# Minibinder replacements against a bacterial HAD family hydrolase

The target is a bacterial HAD family hydrolase.

Target sequence: MCASFTPFAWGDDGHRDRRTDVSGGAALAVSLVTLVSFDIDGTLEVGDPPGIVPIALVRTAKRLGYVVGSCSDRPISYQRDLWERLHIAVDFTVLKHQLADVKGRFQAAAYYHIGDTDIDDYFATGAGFSFLRADAPARRLWPSNLFAEPPA

Starting binder sequence: QSNLEKFKKGVKQLKKEKKKFLKDLKKEIKESGGSMSKKKVKDYIKEFAEIQKIKMQYLQIKYGVKPPQ

Backbone model:
């Protein structure tokens, strides 16, 4: 059981078939990826109220090999059920005050939280995340390559 | 607006969130047709209460006021 999950799930060369657990830390530092946390309500198009972030963007983050999850005021099981219905295998689901725990669980080159309120900003900043506001004017200020896929 | 007025507005928003949470929970219990366990309901309420407490602390810090009694 303890070694059943895949230690490498991403990489520029696709799915590297290395079955070692995370204890192989000597090789991982040069391949750290981006981590993106999504609020749900007011942020994702499937939230209530709905936000501007389409689910296609979350799928893009997964294709880019990012560590992806949700950070929401919604109960944990609600968040898990949402992702299950969307057929997206996220890496974490947390409450807004638990965002710092995500940083302890995953190493990444950059940490972003995408949300729509000042309280999202507060929790993200307090956890050492860069906050990206999910509204149309602020969307233009996001890092321009964050969700850019290389050409096929 | 004063910090006290901004704090009161924030508290009013938290009360609106509580009403919405209770409405959504009742709806989910109804729509589950009995599949939503008592433990899942308790976990929902506990997690919501944790967030509400932390949001109140945020308002107190941001606006420099004590919570109303």
């Amino acid at each position: 059981m303890c070694a059943s999950f895949t230690p490498f799930a991403w990489g520029d060369d696709g799915h590297r078939d290395r079955r070692t657990d995370v204890s192989g830390g000597a090789a991982l530092a040069v391949s750290l990826v981006t981590l993106v946390s999504f609020d749900i309500d007011g942020t994702l198009e499937v939230g209530d109220p709905p936000g501007i972030v389409p689910i296609a963007l979350v799928r893009t983050a997964k294709r880019l090999g990012y560590v992806v999850g949700s950070c929401s005021d919604r109960p944990i099981s609600y968040q898990r059920d949402l992702w299950e219905r969307l057929h997206i295998a996220v890496d974490f689901t947390v409450l807004k005050h638990q965002l710092a725990d995500v940083k302890g669980r995953f190493q990444a080159a950059a940490y972003y939280h995408i949300g729509d309120t000042d309280i999202d900003d507060y929790f993200a900043t307090g956890a050492g995340f860069s906050f990206l506001r999910a509204d149309a004017p602020a969307r233009r200020l996001w890092p321009s390559n964050l969700f850019a896929e290389p050409p096929a | 607006q004063s910090n006290l007025e901004k704090f009161k507005k924030g508290v009013k928003q938290l009360k609106k969130e509580k009403k919405k949470f209770l409405k959504d929970l009742k709806k989910e219990i109804k729509e589950s047709g009995g599949s939503m366990s008592k433990k899942k309901v308790k976990d929902y309420i506990k997690e919501f209460a944790e967030i509400q407490k932390i949001k109140m602390q945020y308002l107190q810090i941001k606006y420099g006021v004590k919570p109303p009694q």

All structures and binding outcomes described here are computed, and none has been measured.

## 1. Tyr58Lys

Computed binding goes down sharply with Tyr58Lys, in helix 2 of the starting binder. The tyrosine lies against target Ile119 and Tyr122, whereas the mutant has no reliable placement. Lysine is probably a poor substitute for a broad ring on this hydrophobic patch.

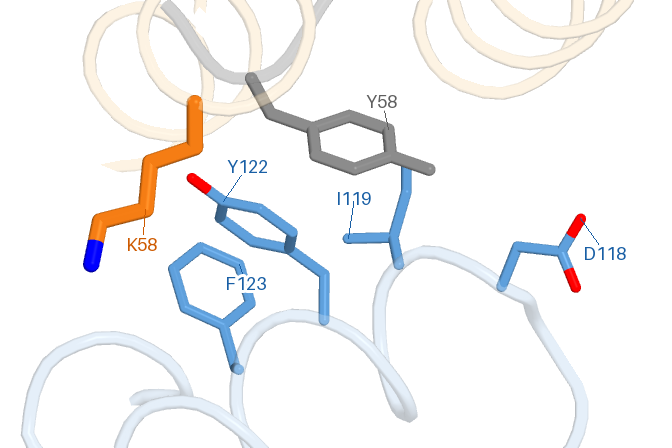
Tyr58Lys, with the old side chain in gray, the new one in orange, and target Asp118, Ile119, Tyr122 and Phe123 in blue. Throughout, dashed lines are the polar contacts of just the one model drawn; the text counts only contacts that most of the models share.

## 2. Glu50Met

The helix 2 mutant Glu50Met scores below the running best, still the starting design. Glutamate rests against target His97, and with methionine the binder's position becomes uncertain. A polar or acidic group may suit that histidine better.

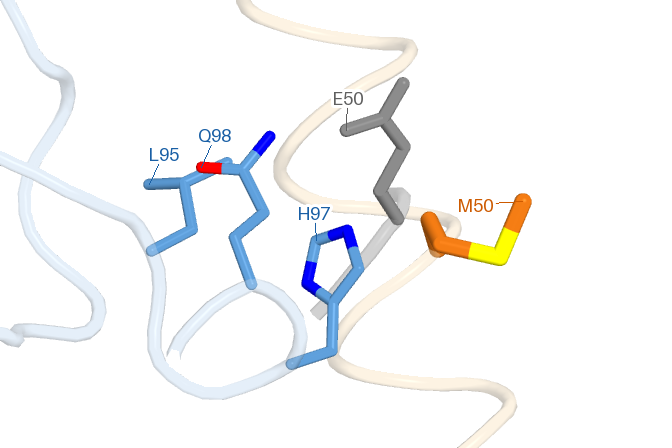
Glu50Met beside target Leu95, His97 and Gln98.

## 3. Glu50Leu

Glu50Leu is predicted to bind more weakly than the running best. No dependable complex emerges to show what replaces the contact with target His97. As with methionine, extra hydrophobic surface seems not to compensate for the lost carboxylate.

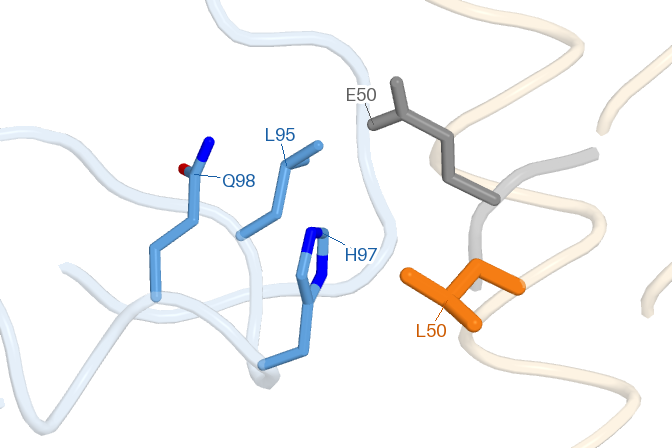
Glu50Leu with target Leu95, His97 and Gln98.

## 4. Glu47Leu

The replacement Glu47Leu, in helix 2, is computed to be very unfavorable. Glutamate fits against target Pro75, Ile76 and Leu95 and hydrogen-bonds to the Ile76 backbone. Leucine's side chain cannot form that bond, which may be why the mutant finds no clear binding mode despite the nonpolar surroundings.

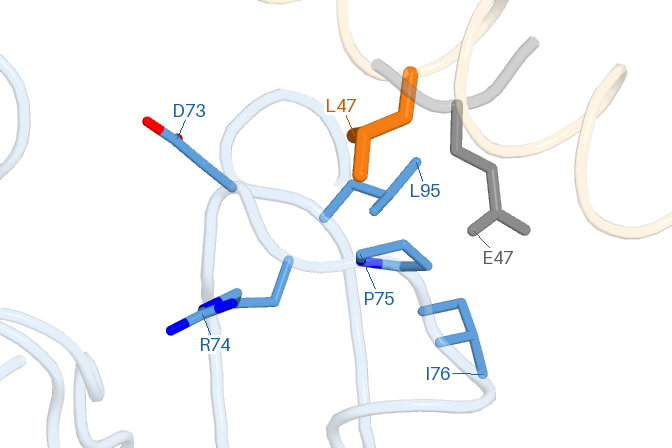
Glu47Leu among target Asp73, Arg74, Pro75, Ile76 and Leu95.

## 5. Lys55Leu

With Lys55Leu in helix 2, the binder scores far below the running best and cannot be placed reliably. Lysine forms a salt bridge with target Asp73 while leaning on target Ile119. Leucine could supply the nonpolar contact but not the charge, so the ion pair probably matters.

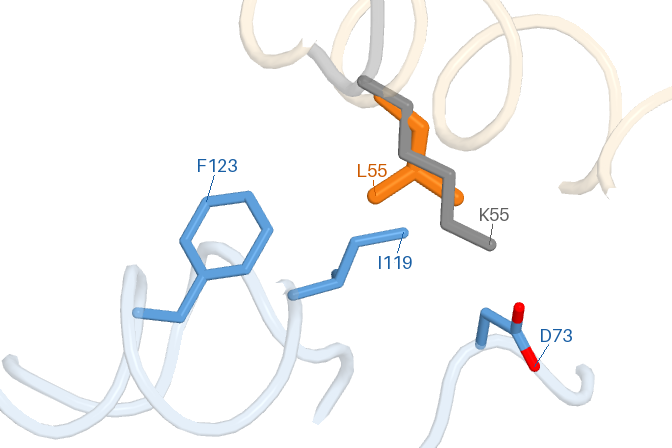
Lys55Leu near target Asp73, Ile119 and Phe123.

## 6. Asp24Lys

Asp24Lys, in helix 1, sends computed binding down. Aspartate pairs with target Arg74 but also sits near the negative target Asp48. Reversing the charge would swap the attraction and the repulsion, so the result suggests that Arg74 counts for more, though the mutant's pose is too uncertain to confirm it.

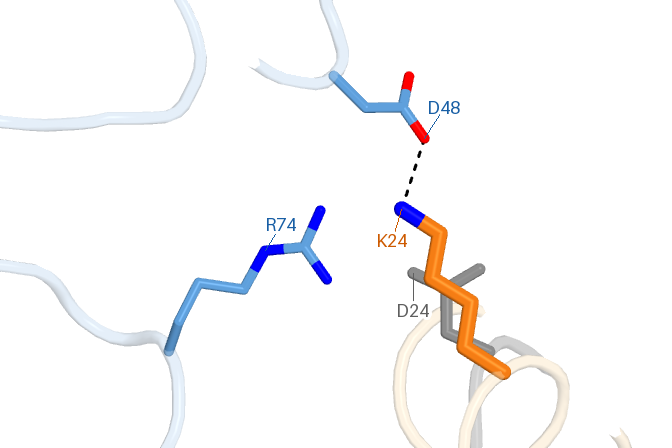
Asp24Lys with target Asp48 and Arg74.

## 7. Glu50Arg

The Glu50Arg mutant is predicted to bind much more weakly than the running best. Glutamate's contact with target His97 gives way to a poorly defined complex. Arginine costs more than methionine or leucine, perhaps because it brings a bulky positive group toward the target loop carrying Lys96 and His97.

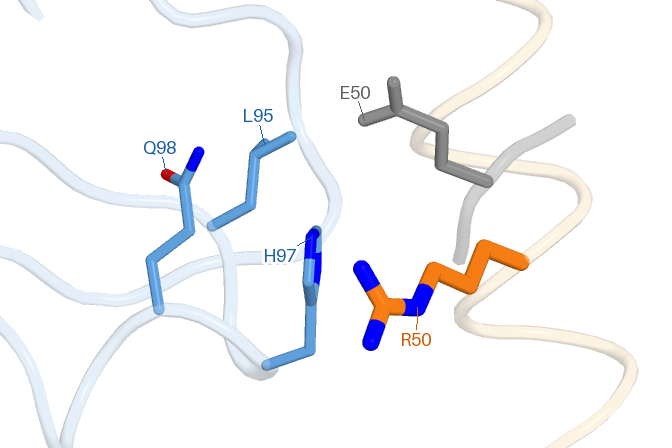
Glu50Arg next to target Leu95, His97 and Gln98.

## 8. Tyr58Asp

Tyr58Asp leaves computed binding about level and is not carried forward. The binder adopts a different pose: where tyrosine met target Ile119 and Tyr122, aspartate hydrogen-bonds to target Tyr78 and forms a salt bridge with target Arg85. These polar contacts may offset the loss, but they do not show that aspartate suits the original patch.

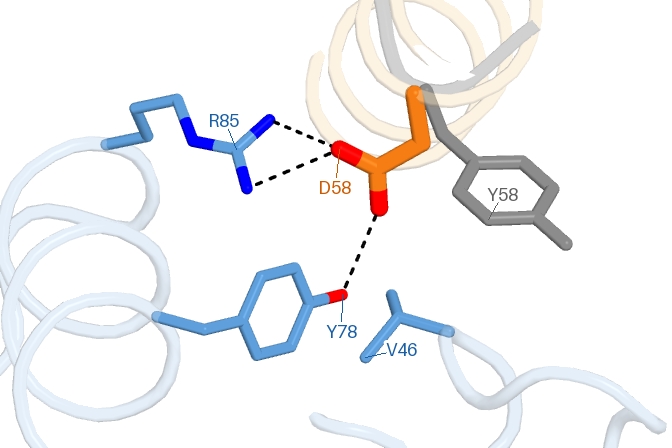
Tyr58Asp with target Val46, Tyr78 and Arg85, the old binder superimposed on the new pose.

## 9. Lys20Arg

In helix 1, Lys20Arg is computed to be unfavorable. Lysine lies against target Asp48 and pairs with its charge, close to the positive target Arg74. The mutant keeps the charge yet has no trustworthy pose, so the larger guanidinium group may fit less well beside that arginine.

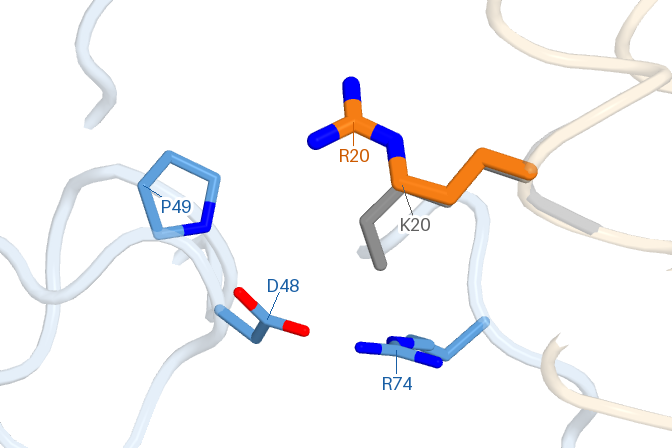
Lys20Arg overlaid on the earlier design's pose, with target Asp48, Pro49 and Arg74.

## 10. Ile54His

Computed binding goes up sharply with Ile54His, in helix 2, and this mutant becomes the running best. Histidine touches the same target residues as isoleucine, His97 and Phe123, and its flat ring may match those aromatic side chains better.

Elsewhere, binder Asp24 and Glu28 are no longer near the like charges of target Asp48 and Asp81, respectively, and Asp24 loses its salt bridge to target Arg74. These mixed changes do not explain the size of the gain.

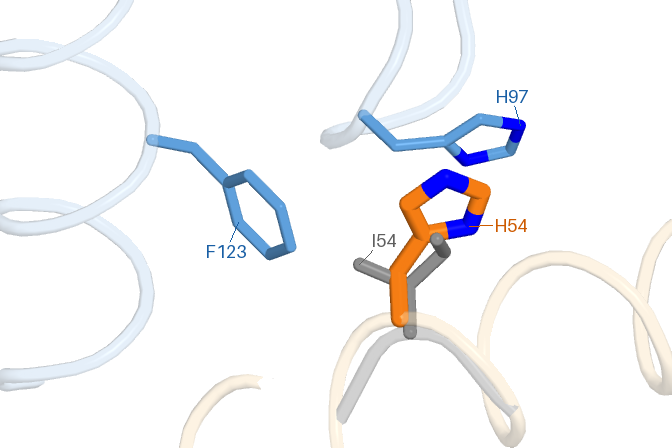
Ile54His beside target His97 and Phe123.

## 11. Glu50Thr

Made on the His54 design, Glu50Thr scores far below the running best. Glutamate now only grazes target Leu95, His97 and Gln98, yet threonine leaves the complex ill defined. Such light contacts do not account for the drop; lost charge or threonine's lower helix propensity might.

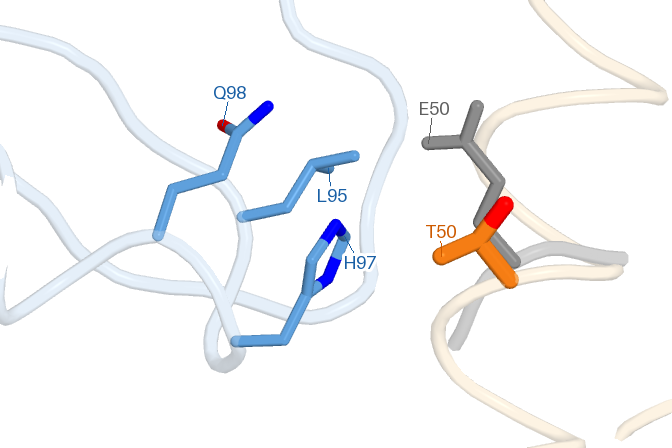
Glu50Thr near target Leu95, His97 and Gln98.

## 12. Lys40Met

The helix 2 replacement Lys40Met is computed to be strongly unfavorable. Lysine makes a salt bridge with target Asp81, and the mutant has no convincing placement. Methionine is similarly long and flexible but neutral, which points to charge as the useful feature.

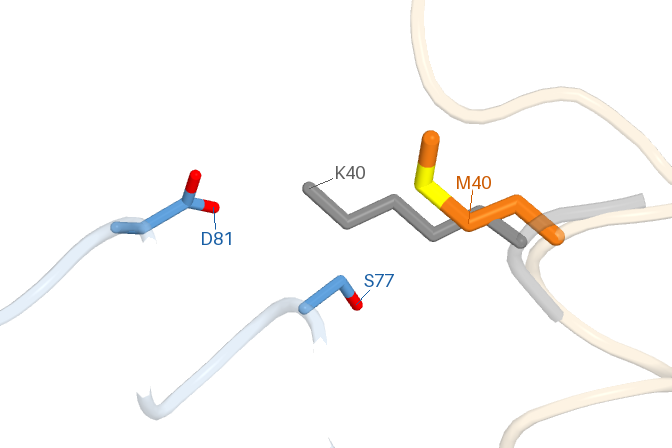
Lys40Met overlaid on the earlier design's pose, with target Ser77 and Asp81.

## 13. Tyr58Val

With Tyr58Val, the binder is predicted to bind far more weakly. Valine still touches target Tyr122 but trades target Ile119 for Phe123, and binder Lys62 loses its salt bridge to target Asp118. Binder Asp24 also comes near the like charge of target Asp48, while binder Glu47 gains contact with target Pro75. The small side chain probably seats this end of the helix less well than tyrosine does.

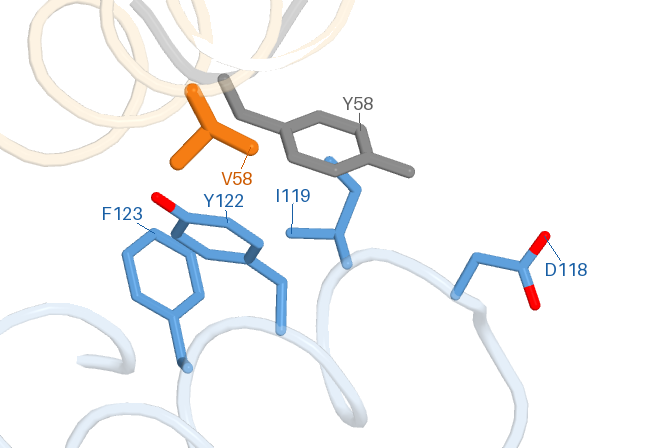
Tyr58Val among target Asp118, Ile119, Tyr122 and Phe123.

## 14. His54Gln

His54Gln takes computed binding down steeply. Histidine sits against target His97 and Phe123, whereas glutamine yields no reliable pose. Glutamine is also polar and can form hydrogen bonds, so histidine's advantage more likely comes from its ring than from polarity alone.

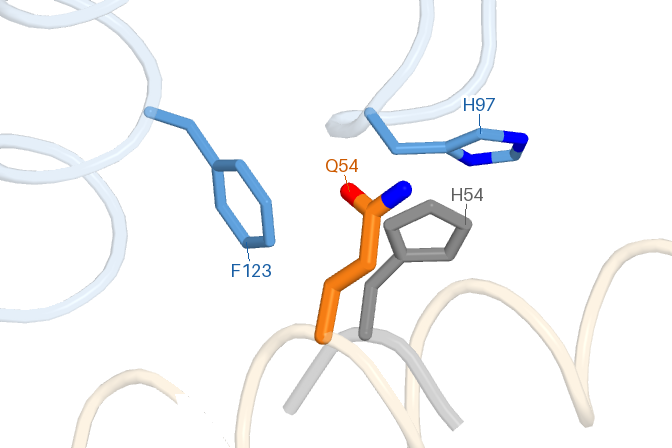
His54Gln with target His97 and Phe123.

## 15. Glu47Pro

The Glu47Pro mutant scores far below the running best. Glutamate contacts target Ile76 and Leu95 and accepts a hydrogen bond from the Ile76 backbone, while the mutant's position is unresolved. Proline removes the carboxylate and may also distort helix 2.

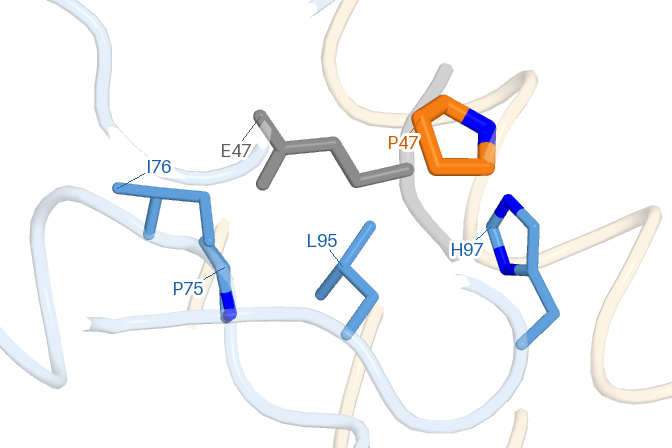
Glu47Pro beside target Pro75, Ile76, Leu95 and His97.

## 16. Glu47Lys

Glu47Lys is computed to be highly unfavorable, with no well-defined complex. Lysine has a carbon chain that could lie along target Ile76 and Leu95, but its charged amine cannot accept the backbone hydrogen bond. Leucine, proline and lysine all lack a side-chain acceptor, a plausible common cause of their losses.

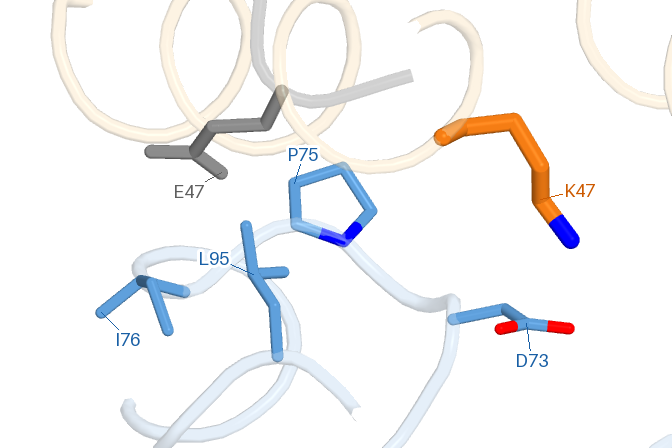
Glu47Lys overlaid on the earlier design's pose, with target Asp73, Pro75, Ile76 and Leu95.

## 17. Ile51Val

The helix 2 mutant Ile51Val is predicted to bind more tightly and becomes the running best, retaining His54. In the His54 design, isoleucine contacts target Asp73; valine reaches target Leu95 as well. Binder Glu47 regains contact with target Pro75, and binder Asp24 recovers its salt bridge to target Arg74, along with its closeness to target Asp48. The smaller side chain may let the helices settle more snugly.

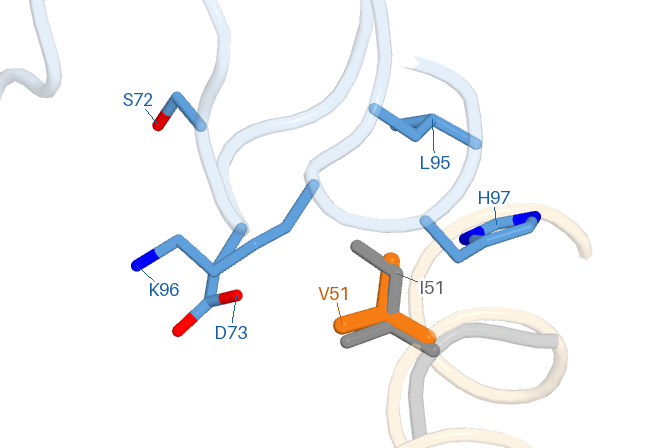
Ile51Val among target Ser72, Asp73, Leu95, Lys96 and His97.

## 18. Gln57Pro

Computed binding goes down with Gln57Pro, in helix 2, and the replacement is dropped. Glutamine has no consistent contact with the target, while proline just brushes target Tyr122. Binder Lys55 gains contact with target Phe123, and binder Tyr58 with target Asp118. These additions do not explain the decline, which may reflect the strain of proline within a helix.

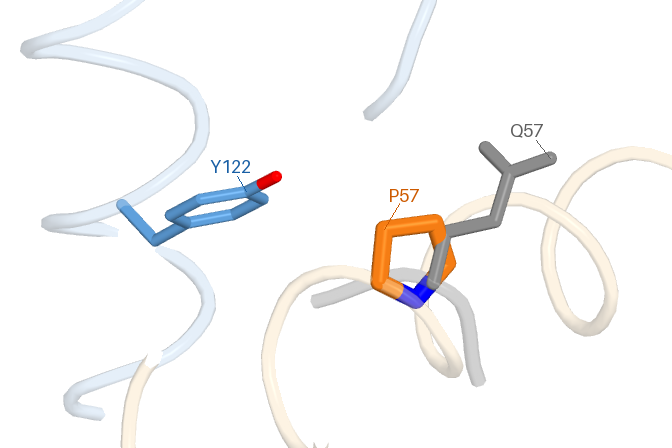
Gln57Pro near target Tyr122.

## The final design and what the predictions favor

The overall best design carries Ile51Val and Ile54His and scores far above the start, with a confidently predicted interface.

Final binder sequence: QSNLEKFKKGVKQLKKEKKKFLKDLKKEIKESGGSMSKKKVKDYIKEFAEVQKHKMQYLQIKYGVKPPQ

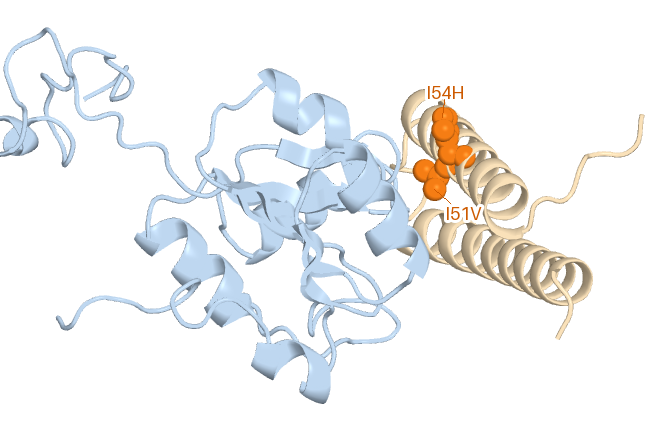
The final complex, with the target in pale blue, the binder in pale orange, and the side chains from Ile51Val and Ile54His as orange spheres.

The predictions favor an interface carried mainly by binder helix 2. Glu47 supplies a hydrogen-bond acceptor for the backbone of target Ile76, and a compact valine at 51 fits against target Asp73 and Leu95. Rings suit the target's aromatic patch: histidine at 54 against target His97 and Phe123, and, in this pose, tyrosine at 58 against target Ile119 and Tyr122.

Around this core, the models favor complementary charges. Binder Lys20, Lys40, Lys55 and Lys62 pair with target Asp48, Asp81, Asp73 and Asp118, respectively, although Lys62 is not tested directly. Binder Asp24 pairs with target Arg74. Glutamate is also preferred over every replacement tried at binder position 50, even though it makes no steady contact in the final complex.

The predictions argue against neutralizing or reversing the tested charges, enlarging binder Lys20 to arginine, giving up the rings at 54 and 58 in this pose, and putting proline into helix 2.